# Mutating a minibinder against a Bacteroidota four helix bundle protein

The target is a four helix bundle protein from Bacteroidota.

Target sequence: MNDFRFQQLKIWQESVEIMKPLYEFAERVSLQKYYKFAEQLRSAGLSISNNIAEGSGSASDKDFANFLNISRRSVFECANMMFIFEKFGFISSSEMEETNTKLLKLSAQISSFRRTLK

Starting minibinder: ETVIEELVRRLVKRVRKKDPEKAEKYAERLERFFQSDDDGGDDDELDELLEEFLDFVEEFIREQ

Folding the sequences together gives this model.
Amino acid sequence: MNDFRFQQLKIWQESVEIMKPLYEFAERVSLQKYYKFAEQLRSAGLSISNNIAEGSGSASDKDFANFLNISRRSVFECANMMFIFEKFGFISSSEMEETNTKLLKLSAQISSFRRTLK
Amino acid sequence: ETVIEELVRRLVKRVRKKDPEKAEKYAERLERFFQSDDDGGDDDELDELLEEFLDFVEEFIREQ
């Protein structure tokens, strides 16, 4: 039985789990008719896991590391939107802080994993 | 790094209300990294410290 390499990566597993609160917040603003905010958050959030998974199929560690850089940039895009959502009143300060704690931790985990690649 | 520094400051402030001793230890360690102008791309220690701090923060938030 062949498992995809990315399924065993903790950074991928965490990137999928973080989608749950991001998706909930996107739905919340979509119900308020802020469709562009919702679309941007869903896109940025999905990009985190997509780049980890796509990168894991790379022929070289250098290419994988480049995908991980893109994934980490998407983490910061999500984190920025959480500050924005808080400022606009779409989410509470507690919701922002809890989600951004997970996002920043994931960012550090991605960086640590990338450094193991040659 | 405005986003990372701003988030860290907010999280330290929140934790300081309940566990000021640990909050100050993390704040002091993290501040050294943020204020250093010679990190030389040598961020293993910062990433490890961030993971440690954020694990602590997650546990703190969960207990609230």

Every complex described here is a computed model, and every binding outcome is a prediction rather than a measurement.

1. L7I changes a leucine on the binder's first helix that rests against the target's F83, N100 and L104. Predicted binding is much stronger, and this design becomes the running best. Isoleucine keeps the same partners, while binder L11 gains a contact with target T101 and binder V3 loses one with target F83. Branching closer to the backbone may let the helix settle better into this largely hydrophobic patch.

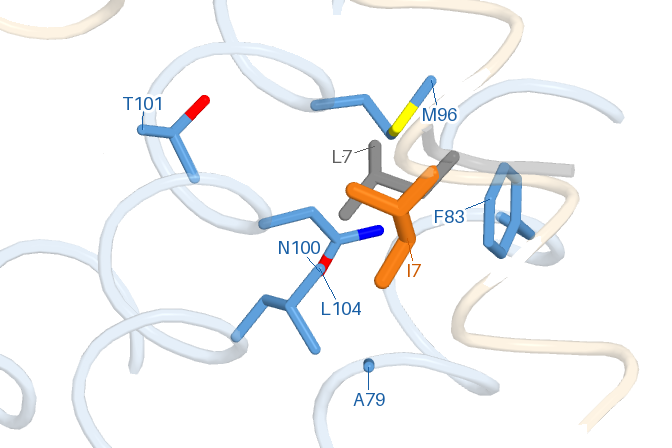
L7I, with the old side chain in gray, the new one in orange and target residues, including F83, N100 and L104, in blue. Only one of the repeated predictions is pictured each time, with dashes for its possible hydrogen bonds; the discussion ignores those that don't recur across predictions.

2. E1D shortens the binder's first residue, which sits in a loop and has no lasting contact with the target. The mutation is predicted to be harmless but brings no real gain, so it is not kept. Aspartate finds no steady partner either, which probably explains the indifference.

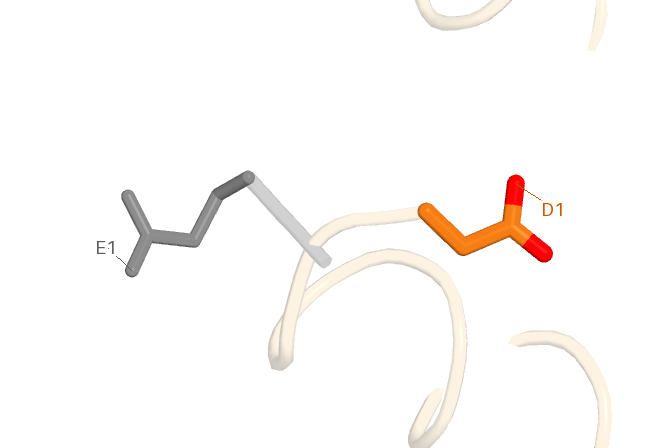
E1D, with the old binder laid onto the new pose and no target residue near enough to draw.

3. R10N replaces a first-helix arginine that forms salt bridges with the target's E86 and E97 and leans on its M96. The change is predicted to be very harmful, and R10 stays. With asparagine, the binder cannot be placed reliably on the target. A short, neutral side chain presumably lacks both the reach and the charge to hold those glutamates.

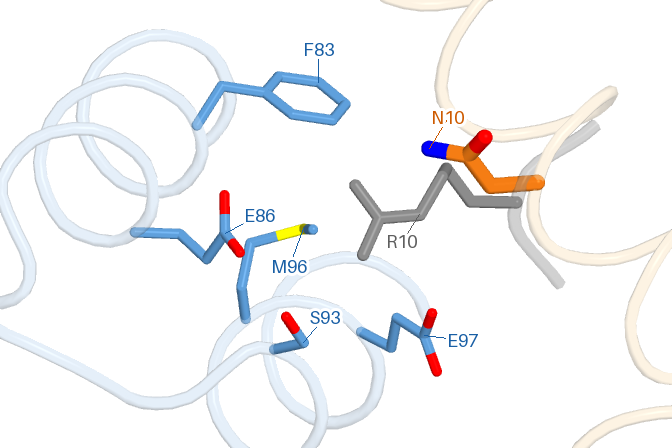
R10N beside target residues E86, M96 and E97.

4. D44E lengthens an acidic residue on the binder's third helix that lies against target R115 and makes a salt bridge with it. Predicted binding is stronger, so E44 joins I7 in the running best. The glutamate still touches target R115, but the salt bridge is gone. The contacts do not explain this gain.

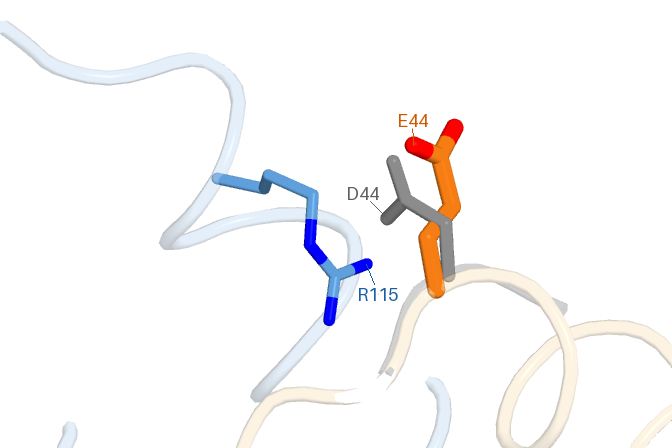
D44E beside target residue R115.

5. E58Y puts an aromatic ring on the third helix, in place of a glutamate that touches target T101 and pairs with target K102 and K105. The result is much weaker predicted binding, and the mutation is dropped. Tyrosine rests only against target K102, probably a poor exchange for a negative charge beside the lysines.

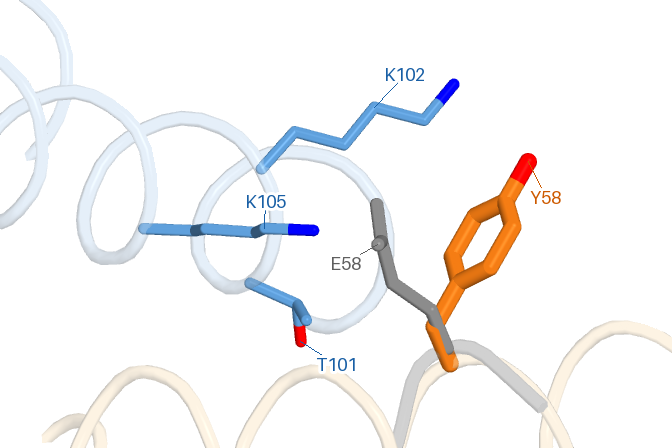
E58Y with target residues T101, K102 and K105.

6. E58W swaps the same glutamate, the partner of target T101, K102 and K105, for a larger ring. This is predicted to be harmful, and E58 remains. Tryptophan lies against target E98 and K102, while binder L50 picks up target L104 and binder E51 picks up target A108. The added packing may partly offset the lost salt bridges, making the setback smaller than with tyrosine.

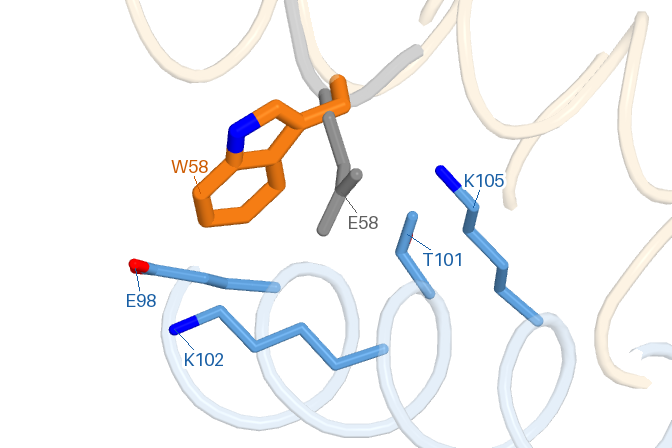
E58W with target residues E98, T101, K102 and K105.

7. I4V and E58R come together. On the first helix, I4 touches the target's F76 and L104, while E58 holds the target's K102 and K105 and touches its T101. Predicted binding is far weaker, and neither mutation is kept. V4 retains its partners, but R58 brings a positive charge close to target K105, and binder V3 loses touch with target F76. Repulsion is a plausible cause, though the smaller valine may contribute.

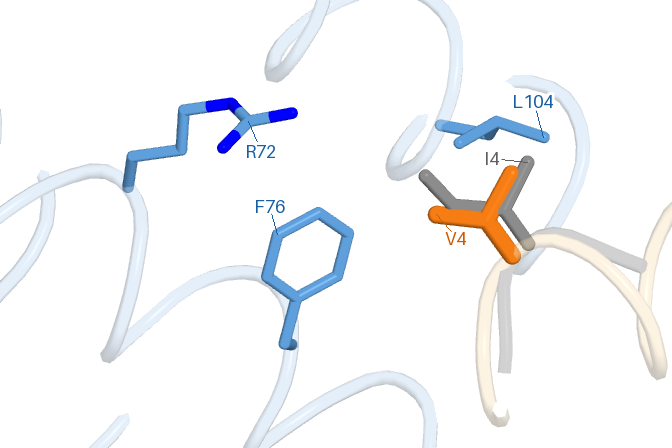
I4V with target residues R72, F76 and L104.

8. R14H and D43L alter a first-helix arginine that forms a salt bridge with target E97, and a loop aspartate that only grazes target R115. Together they are predicted to be very harmful, leaving the running best unchanged. H14 hardly reaches target E97, and L43 stays at the margin. Binder D47 gains a hydrogen bond to target S111, but binder D42 loses its salt bridge to target R115, and binder E51 its hydrogen bond to target S112. The lost polar contacts probably matter, but the blame cannot be divided between the mutations.

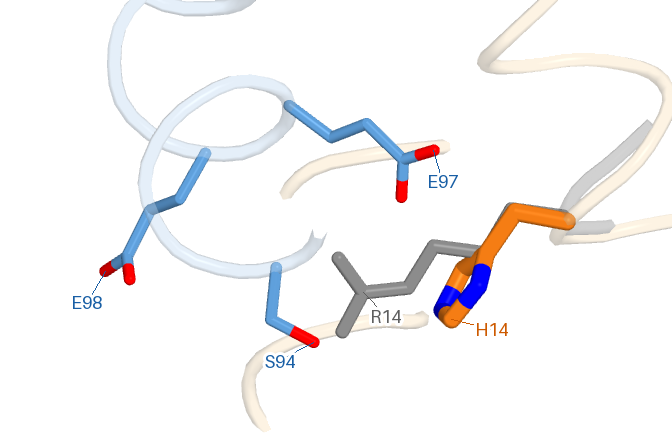
R14H near target residues S94, E97 and E98.

9. R10K keeps the positive charge where arginine spans target E86 and E97 and touches target M96. Predicted binding is much weaker, so arginine is retained. Lysine lies against target F83 and M96 and bridges to neither glutamate. Charge alone seems insufficient: arginine's longer reach and broad, forked tip may be what engages both.

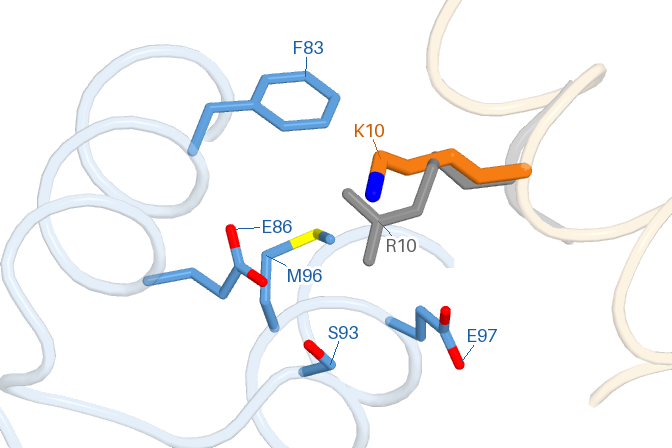
R10K among target residues F83, E86, M96 and E97.

10. R10F places a hydrophobic ring at the same position, replacing the arginine that contacts target E86, M96 and E97. The mutation is predicted to be very harmful and is discarded. No dependable bound arrangement emerges. Phenylalanine could in principle suit a methionine neighbor, but it cannot form the salt bridges that this position appears to need.

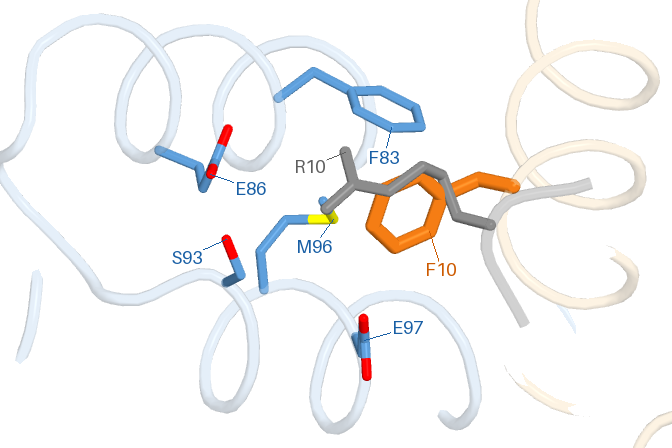
R10F among target residues F83, E86, M96 and E97.

11. V3L and E51V change both contacting helices. On the first, V3 touches target F76, and on the third, E51 makes a hydrogen bond to target S112. The pair is predicted to be helpful, and both enter the running best. L3 spreads across target F76, N80 and F83, while V51 trades the hydrogen bond for packing against target K105. Broader nonpolar contact is a likely reason, although neither mutation is tested alone.

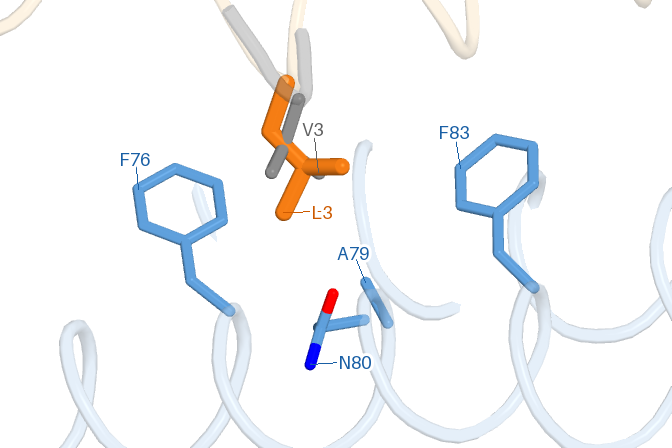
V3L with target residues F76, N80 and F83.

12. E44Q and D47E affect neighboring turns of the third helix. E44 rests on target R115, while D47 forms a salt bridge with that arginine and touches target A108. Binding is predicted to weaken, and the pair is set aside. Q44 still meets target R115 and E47 keeps the salt bridge, but the contact with target A108 disappears. Less negative charge near the arginine, a poorer fit at position 47, or both could be responsible.

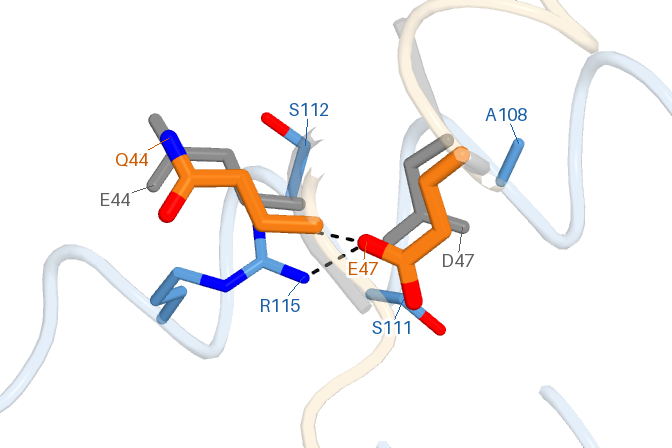
D47E and E44Q with target residues A108, S111, S112 and R115.

13. L11V shrinks a first-helix leucine that sits against the target's E97 and T101. Predicted binding is weaker, so L11 stays. Valine only brushes those residues, suggesting that it is too short to fill the space. A new contact between binder L50 and target L104 apparently does not compensate.

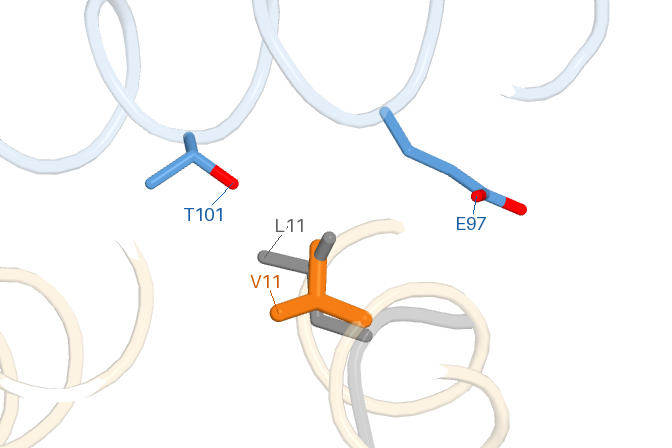
L11V beside target residues E97 and T101.

14. L54Y enlarges a third-helix leucine nestled among target T101, L104 and K105. The prediction is for much weaker binding, and the running best stands. The modeled binder has no trustworthy position, so its new contacts cannot be read. Tyrosine's rigid ring and polar hydroxyl may not fit the space that leucine occupies.

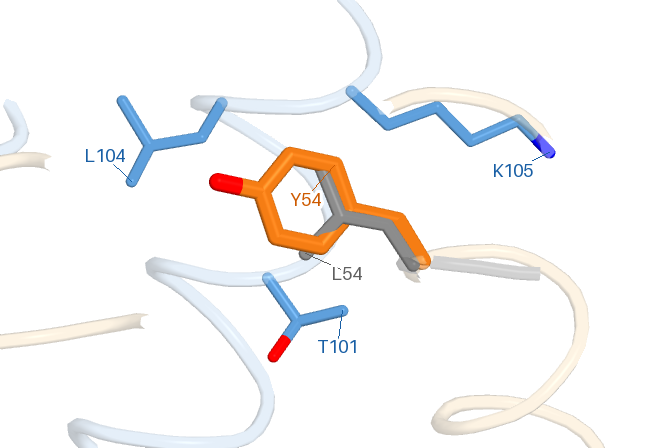
L54Y among target residues T101, L104 and K105.

15. K18Q and D43N replace charges with neutral amides. K18, on the first helix, has no consistent target partner, and the loop residue D43 just skims target R115. Predicted binding is essentially unchanged, and neither is carried forward. The new residues remain just as peripheral, which probably explains the tolerance, although binder R14 loses a hydrogen bond to target S94.

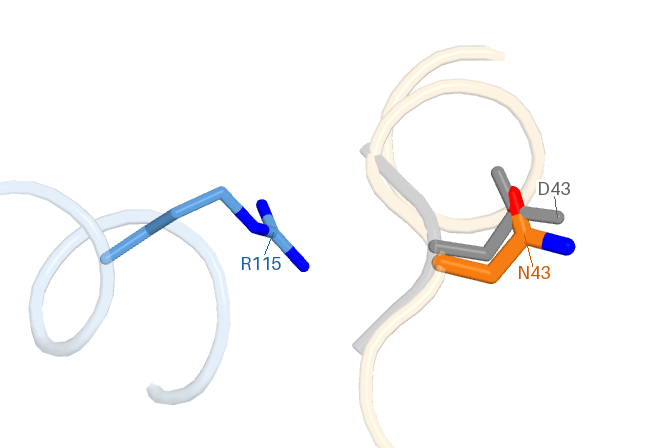
D43N near target residue R115.

16. I61A trims an isoleucine near the end of the third helix, where it leans on target E98. This is predicted to be harmful, and I61 is kept. Alanine makes no lasting contact with the target. Glutamate has a nonpolar stem beneath its charged tip, and covering that stem may be what the larger side chain contributes.

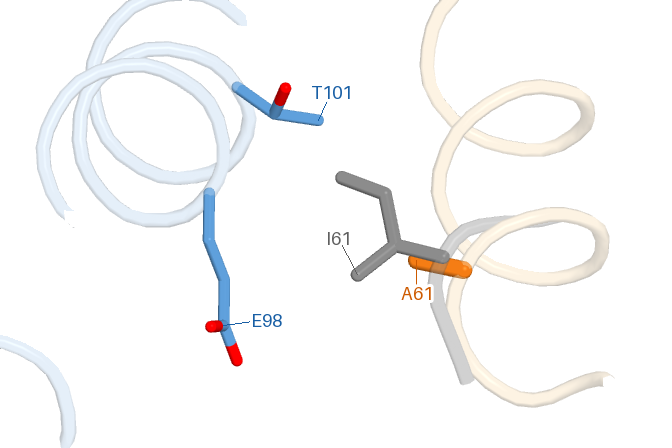
I61A near target residues E98 and T101.

17. I7R introduces a long, charged side chain where the first helix meets target F83, N100 and L104. Predicted binding is far weaker, so I7 remains. The model cannot settle with confidence on how this binder sits. Burying a bulky, charged group in a mostly hydrophobic patch is the likely problem.

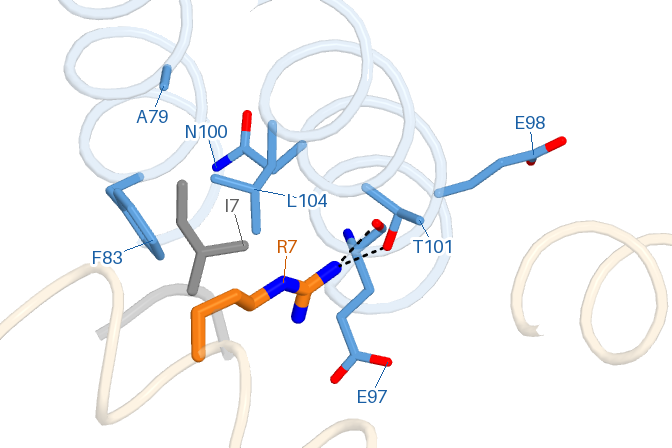
I7R among target residues F83, N100 and L104.

The best design overall comes from trial 11 and carries V3L, L7I, D44E and E51V. Its predicted binding is much stronger than that of the starting design, and its interface is modeled with confidence.

Final sequence: ETLIEEIVRRLVKRVRKKDPEKAEKYAERLERFFQSDDDGGDDEELDELLVEFLDFVEEFIREQ

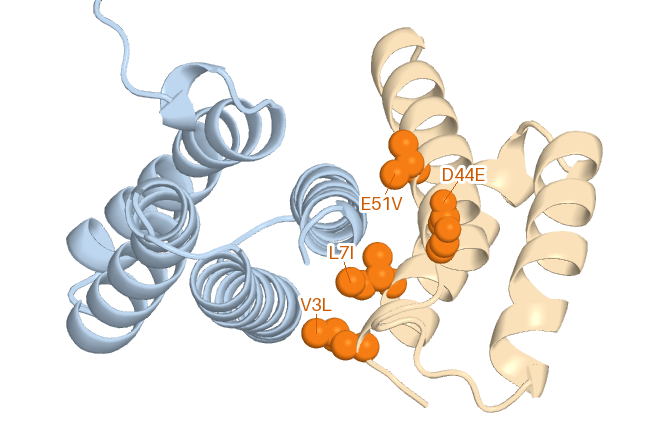
The whole final complex, with the target in pale blue, the binder in pale orange and side chains that differ from the start as orange spheres.

For this target, the predictions favor a pair of binder helices that combine closely fitted hydrophobic side chains with complementary charges. On the first helix, L3, I4 and I7 cover the patch formed by target F76, F83 and L104, with isoleucine strongly preferred over leucine or arginine at position 7. Binder position 10 needs arginine facing target E86 and E97, and even lysine is a poor substitute. Leucine beats valine at position 11. Binder R14 also pairs with target E97 and looks worth keeping, though it is never changed alone.

On the third helix, the predictions favor leucine at 54, isoleucine at 61 and glutamate at 58, facing target K102 and K105. Around target R115, the favored binder presents the acidic D42, E44 and D47, with glutamate preferred to aspartate at 44. Binder V51 and L3 are supported only as a pair. The changes to avoid are giving up the salt bridges at binder positions 10 and 58, burying charge at 7, crowding 54 with tyrosine, and shortening 11 or 61. Mild polar swaps at binder positions 1, 18 and 43 are predicted to make little difference.